The binder covers a mostly helical surface of BlaI, a bacterial transcriptional regulator, where aromatic and aliphatic side chains lie among charged ones. It is a three-helix minibinder of 79 residues.

Target: MFSPLEAEVMRVIWRKGSATVREVWLALRDDGKRLAYTTVMTVMVRLHEKGLLRRVKEGKGYRYFPTQPHETLLRRFAMAVVDRLVAVFGEPAVSYLAEIVAERRRR

Starting binder: MPLTPEEREERRQLIGGMEAAAALSAALRLLGPDEELERLAEEFDELFDELARRARLTPEEVRAVREAGERFTREFFFQ

Here is the predicted structure of the unmutated complex.
Amino acid sequence: MFSPLEAEVMRVIWRKGSATVREVWLALRDDGKRLAYTTVMTVMVRLHEKGLLRRVKEGKGYRYFPTQPHETLLRRFAMAVVDRLVAVFGEPAVSYLAEIVAERRRR
Amino acid sequence: MPLTPEEREERRQLIGGMEAAAALSAALRLLGPDEELERLAEEFDELFDELARRARLTPEEVRAVREAGERFTREFFFQ
């Protein structure tokens, strides 16, 4: 789905709601990632070309916005977790987990 | 203390649920500092602990299952 750096950039932008290249670059630096500004810019342009970010002019550059909320990615991840449960542990594992969750909710 | 086939299957299913709960908890924390997502992650941590108690896992086994779930999340997001 994403390269490791693309995933990090998307996470920063989802967390902030929107970001410029500089804002992402600074956030990644605060997370301990020492990357060239142009590397971060290149990744954000690529995410825009892939349709994962949209952008609007802001001063001399752009402000980038996610085109999809991270709820969509959460849903895709949840489906991947279910697929793994079925593939590794069988369909009964899904049903058994659902029963335990329902039991907990009634308390 | 050998488990019956039925007991081994139940334990496998509990472990599968633990991996799923750990994976979901890790993903919710990764996706942001949202108070709602953190609270939901905590609910999956509690589910993980309940399943571990039902499966009667040792601390080493619990640690291994938690790592397996967290690894699934890392591979999904960073692959």

Every structure and binding verdict here comes from computation, not experiment. Each round mutates the template, meaning the best design so far, and is judged against it.

## Round 1: position 54

Q: If the binder carried R to Q at position 54, would its predicted binding get stronger?

A: No, it would weaken. In the second helix, R54 packs on the target's I100 and forms a salt bridge with E103. Neutral glutamine cannot keep that charge pairing, a possible cause, though the variant's pose is uncertain.

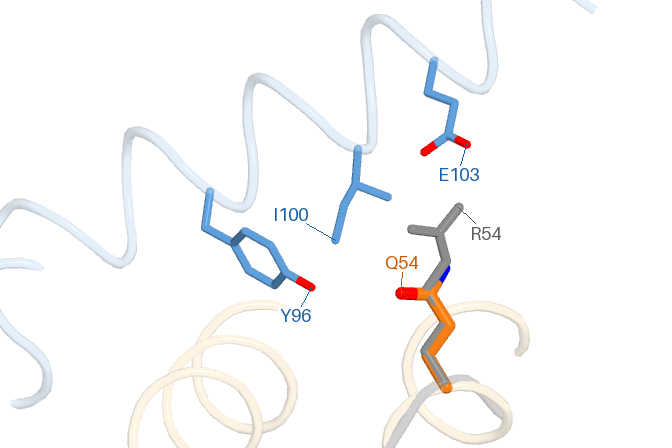
R to Q at position 54 near target Y96, I100 and E103, with the old side chain gray, the new orange and target residues blue. Each close-up shows one of several predicted models, with close polar atoms joined by dashes; some don't hold up in repeat predictions, and the text doesn't count them.

## Round 2: position 76

Q: Would F to L at position 76 be preferred over the template?

A: No, the template is predicted to bind better. This third-helix ring rests against the target's F77 and A80. Leucine may cover them less well, but no reliable pose emerges to check.

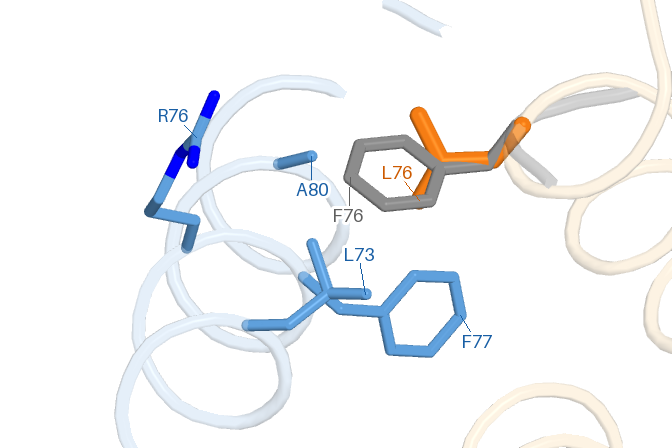
F to L at position 76, by target L73, R76, F77 and A80.

## Round 3: position 16

Q: Does G to A at position 16 help or harm predicted binding?

A: It harms. G16, in the first helix, only grazes the target's L85 and F89. The variant cannot be placed with confidence; perhaps even a methyl group crowds this spot.

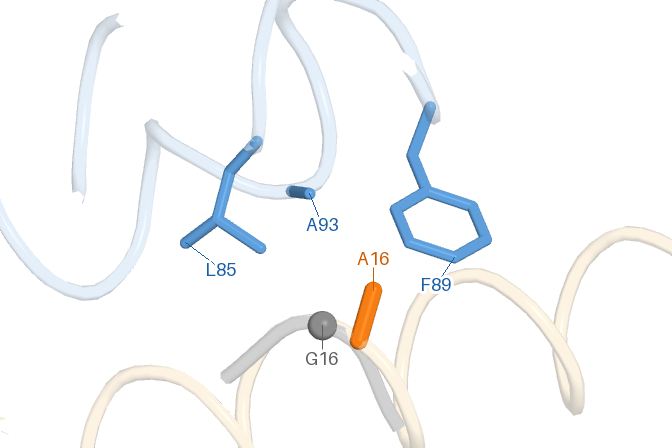
G to A at position 16, by target L85, F89 and A93.

## Round 4: position 28

Q: Does L to Q at position 28 strengthen the binder's modelled hold?

A: Yes, greatly. Both side chains pack on the target's L74 from the first helix, so the contacts do not explain the gain. A polar amide may suit a partly exposed site. Q28 joins the template.

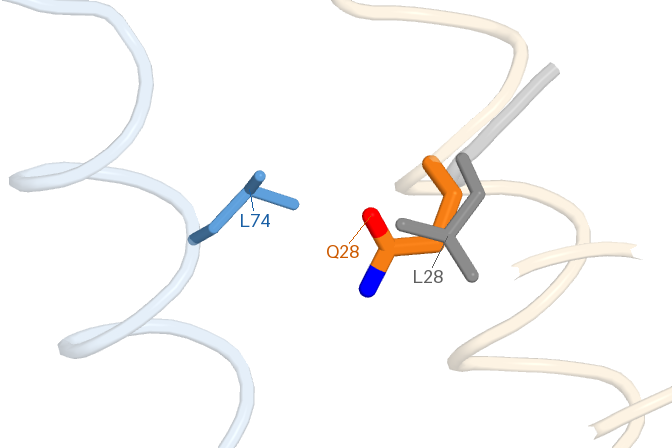
L to Q at position 28, by target L74.

## Round 5: positions 10 and 16

Q: Will E to V at position 10 with G to L at position 16 make predicted engagement stronger?

A: No, far weaker. E10, in the first helix, packs on and hydrogen-bonds to the target's Y96, and valine cannot make that side-chain bond. Leucine adds bulk where alanine already fared poorly. With no trustworthy pose and paired mutations, the blame cannot be divided.

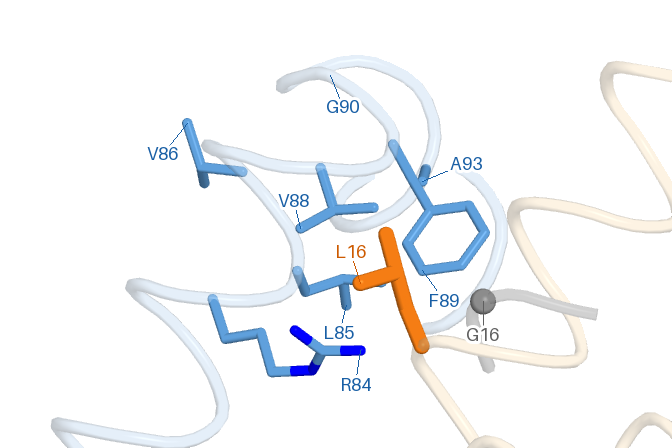
G to L at position 16, by target R84, L85, V88, F89 and A93.

## Round 6: position 29

Q: If R to E at position 29 were made, would predicted binding suffer?

A: Yes, badly. R29, in the first helix, has no consistent target contact, while E29 makes a backbone hydrogen bond to the target's R11. Other contacts appear, but the binder's E19, Q28 and P33 lose the target's F89, L74 and R15, respectively. Reversing the charge may shift the fit unfavorably.

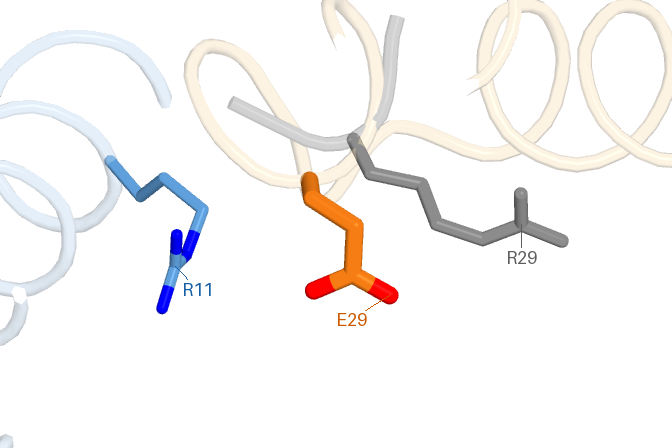
R to E at position 29, by target R11.

## Round 7: position 78

Q: With F to H at position 78, would modelled binding get stronger?

A: No, it would weaken. In the binder's tail, F78 packs on the target's P4 and A7. Histidine trades this for a backbone hydrogen bond with the target's F2, suggesting that a larger, less polar ring serves better.

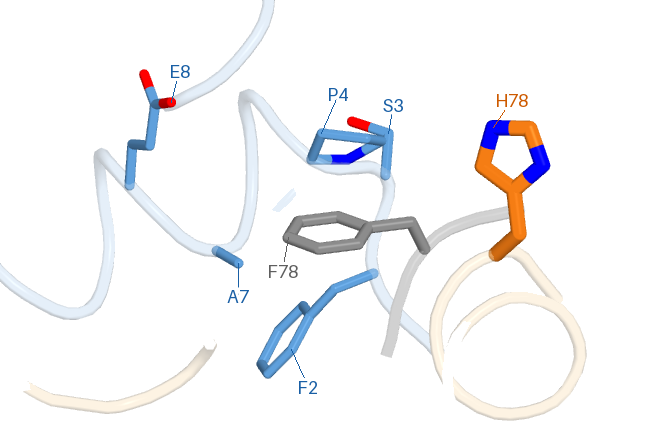
F to H at position 78, by target F2, S3, P4, A7 and E8.

## Round 8: position 47

Q: Would L to Y at position 47 be preferred for engaging the target?

A: No, the template is predicted to bind far better. From the second helix, L47 packs on the target's L97 and V101. Tyrosine instead meets E99, I100 and E103, hydrogen-bonding to E99. Despite other new contacts, the binder's E19 loses its salt bridge with the target's R84. The ring seems a poor fit for leucine's hydrophobic site.

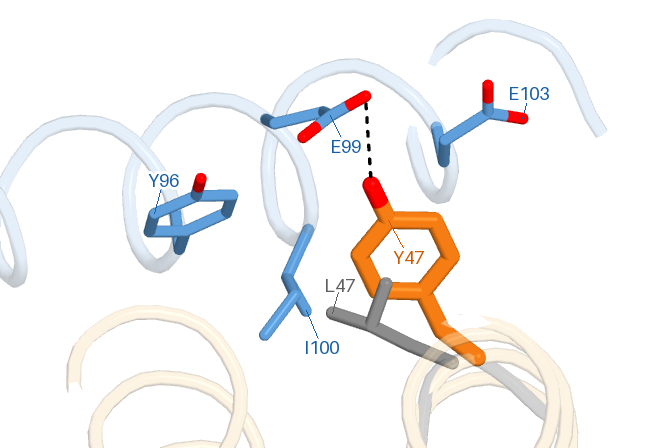
L to Y at position 47, by target Y96, E99, I100 and E103.

## Round 9: position 30

Q: Is L to Q at position 30 expected to help or harm binding?

A: To harm it severely, leaving the pose in doubt. L30, late in the first helix, merely brushes the target's R11, too slight a contact to explain the drop.

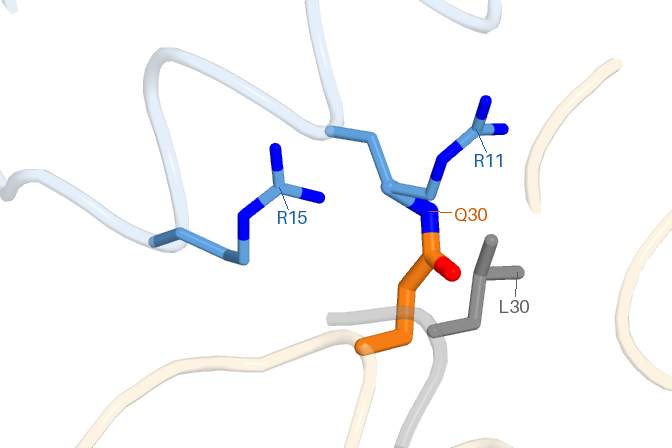
L to Q at position 30, by target R11 and R15.

## Round 10: position 23

Q: Does A to Y at position 23 strengthen predicted binding?

A: No, it gets much weaker. A23, in the first helix, sits against the target's F77. No dependable pose results, but a ring probably lacks room where a methyl group fits.

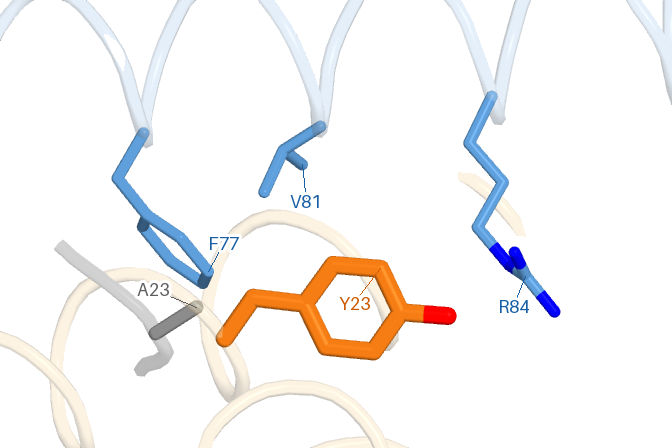
A to Y at position 23, by target F77, V81 and R84.

## Round 11: positions 30 and 73

Q: Will L to Y at position 30 with T to S at position 73 give stronger modelled engagement?

A: No, weaker. Y30 only skims the target's R11 and W14, while third-helix S73 keeps threonine's contact with the target's F77. Amid other shifts, the binder's Q28, P33 and F78 lose the target's L74, R15 and A7. Neither mutation can be singled out.

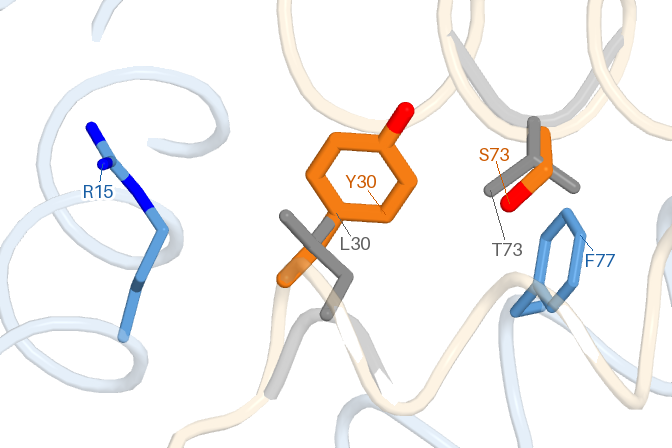
L to Y at position 30 and T to S at position 73, by target R15 and F77.

## Round 12: position 13

Q: Would predicted binding suffer from Q to F at position 13?

A: No, it would improve. Both first-helix residues pack on the target's P92, A93 and Y96, but a phenyl ring likely suits this largely nonpolar patch better than an amide. The binder's A20 and L51 also gain the target's L85 and L97, though some other contacts lapse. F13 is kept.

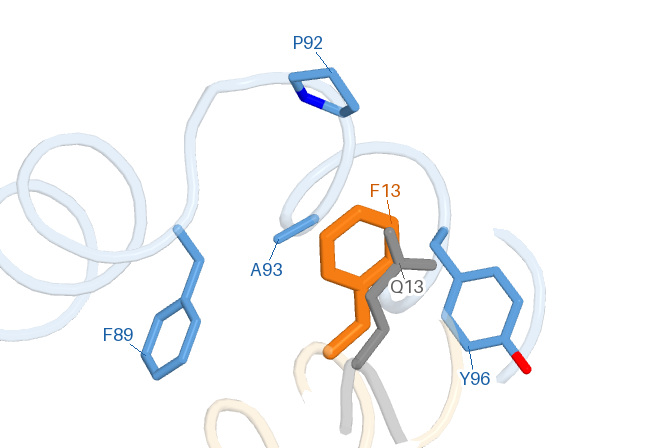
Q to F at position 13, by target F89, P92, A93 and Y96.

## Round 13: positions 58 and 78

Q: If the binder carried T to S at position 58 and F to Y at position 78, would predicted binding get stronger?

A: Yes, it would. Loop position 58 has no lasting target contact either way. Y78 keeps the template's packing on the target's F2, S3 and P4 but drops A7, and the binder's F77 gains a backbone hydrogen bond with the target's M1. The tail may sit better, though neither mutation is tested alone. Both enter the template.

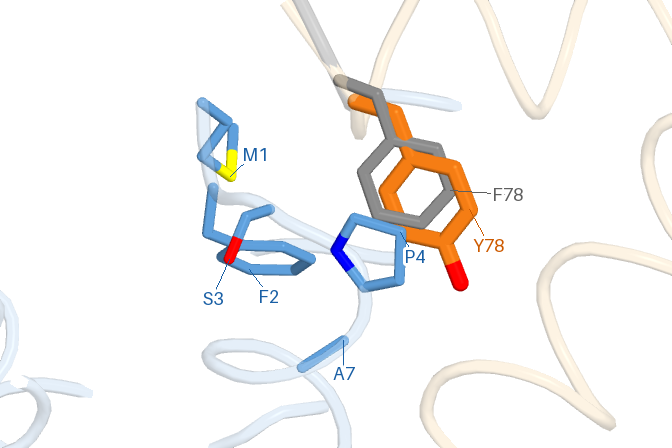
F to Y at position 78, by target M1, F2, S3, P4 and A7.

## Round 14: position 76

Q: Would F to M at position 76 be preferred over the template?

A: No, the template's predicted binding is far better. Methionine is hydrophobic but flexible, and probably cannot replace a flat ring against the target's F77 and A80. Its pose is unresolved.

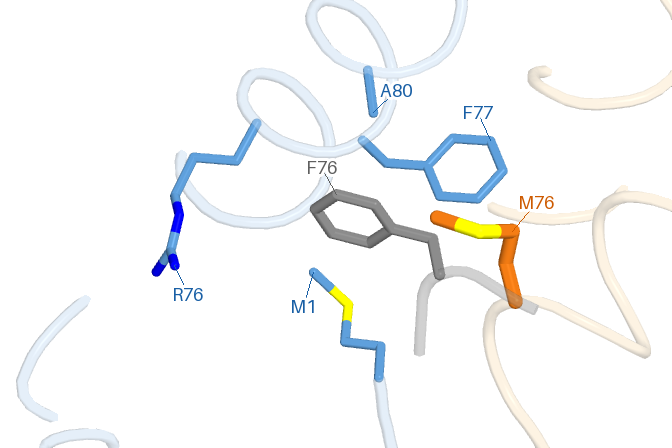
F to M at position 76, by target M1, R76, F77 and A80.

## Round 15: positions 10 and 54

Q: Do E to V at position 10 and R to K at position 54 help or harm modelled binding?

A: They harm it greatly, and no firm pose emerges. The template's E10 packs on the target's Y96, and R54 contacts I100 and E103. Lysine keeps the charge but lacks arginine's broad guanidinium group. Either mutation could be responsible.

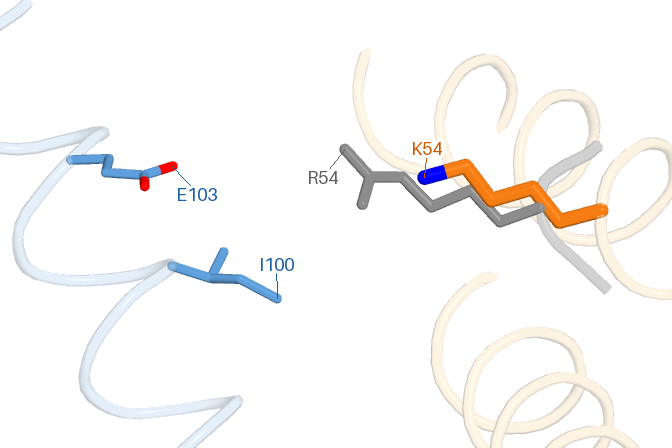
R to K at position 54, by target I100 and E103.

## Round 16: position 46

Q: Does E to D at position 46 strengthen the predicted hold?

A: No, it stays about the same. E46, in the second helix, forms a salt bridge with the target's R104, which the shorter aspartate hardly reaches. The bridge may matter little, or new packing of the binder's L31 and L47 on the target's F2 and R104 may compensate. The template keeps E46.

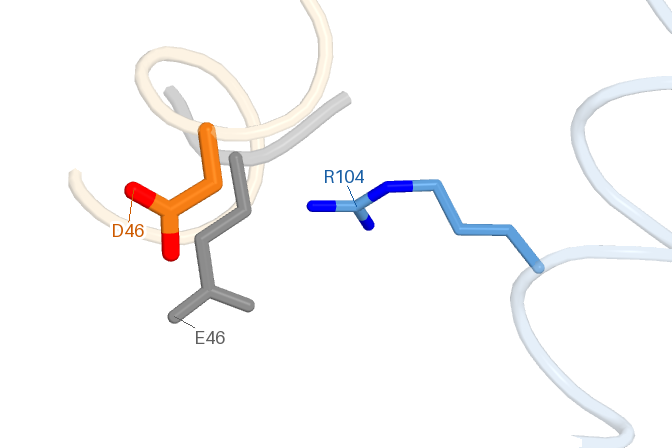
E to D at position 46, by target R104.

## Round 17: position 76

Q: Will F to L at position 76 let the present template engage more strongly?

A: No, far less strongly in the prediction. Leucine keeps the target's F77 but loses A80, and the binder's A23 and L24 also come away from that F77. This suggests that the ring at 76 supports a whole cluster of contacts.

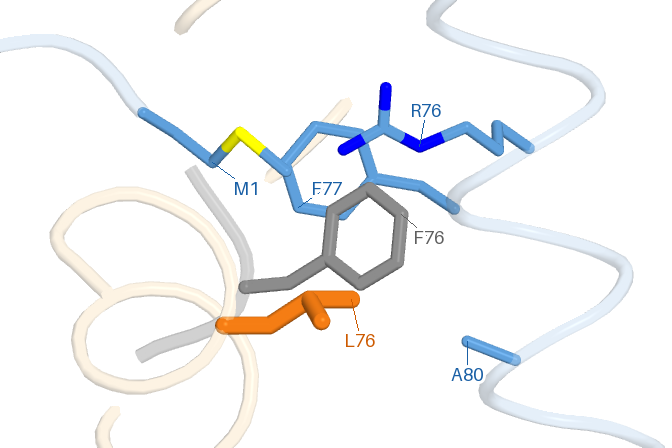
F to L at position 76, by target M1, R76, F77 and A80.

## Round 18: position 23

Q: If A to W at position 23 were made, would modelled binding suffer?

A: Yes, heavily. As with tyrosine, no convincing pose emerges, consistent with too little space beside the target's F77.

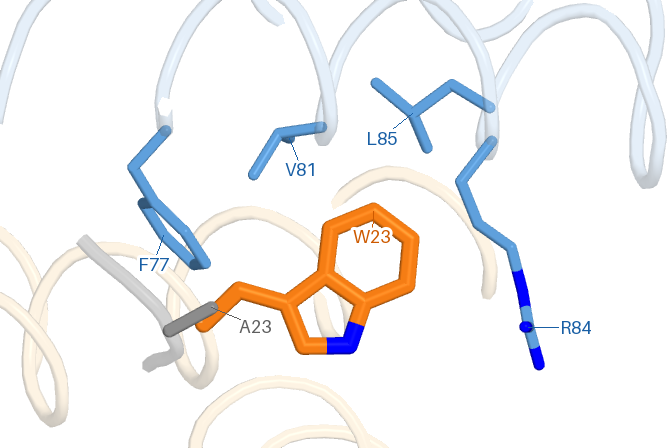
A to W at position 23, by target F77, V81, R84 and L85.

## Round 19: position 47

Q: With L to E at position 47, would predicted binding get stronger?

A: No, much weaker. L47 packs on the target's V101, where burying a charge would be costly. The pose is uncertain, but together with tyrosine's result this points to a compact, nonpolar site.

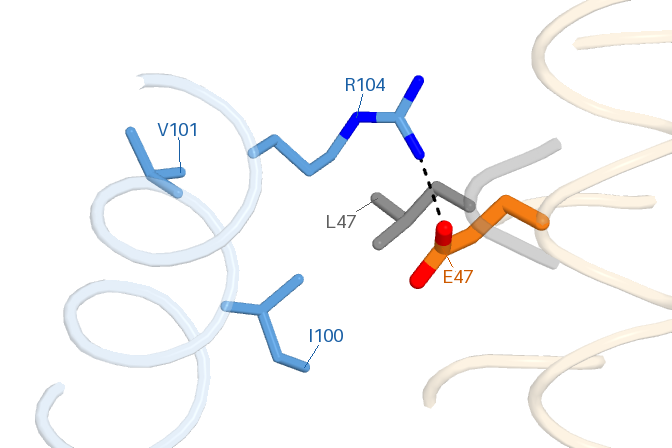
L to E at position 47, by target I100, V101 and R104.

## The resulting design

The best design comes from round 13 and carries Q to F at position 13, L to Q at 28, T to S at 58 and F to Y at 78. It is predicted to bind far better than the start, with a confidently modelled interface.

Final binder: MPLTPEEREERRFLIGGMEAAAALSAAQRLLGPDEELERLAEEFDELFDELARRARLSPEEVRAVREAGERFTREFFYQ

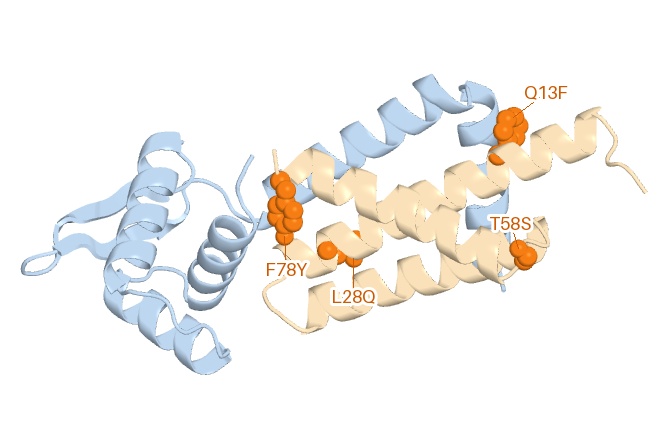
The final complex, with the target pale blue, the binder pale orange and side chains that differ from the start as orange spheres.

The predictions favor close packing around the target's F77, supplied by binder A23, L24, A27, F72, T73, F76 and F77, with a small residue at 23 and phenylalanine at 76. They also favor an aromatic ring at binder position 13 against the target's P92, A93 and Y96, leucine at 47 against V101, and glutamine at 28 beside L74. At 78, phenylalanine or tyrosine suits the target's N-terminal residues.

Among charged contacts, the predictions support keeping the binder's R54 opposite the target's E103, while E46 tolerates shortening. They disfavor enlarging binder G16 or A23, leucine or methionine at 76, tyrosine or glutamate at 47, histidine at 78, glutamate at 29 and glutamine at 30. Valine at 10 appears only in unfavorable pairs, so its own effect remains unknown.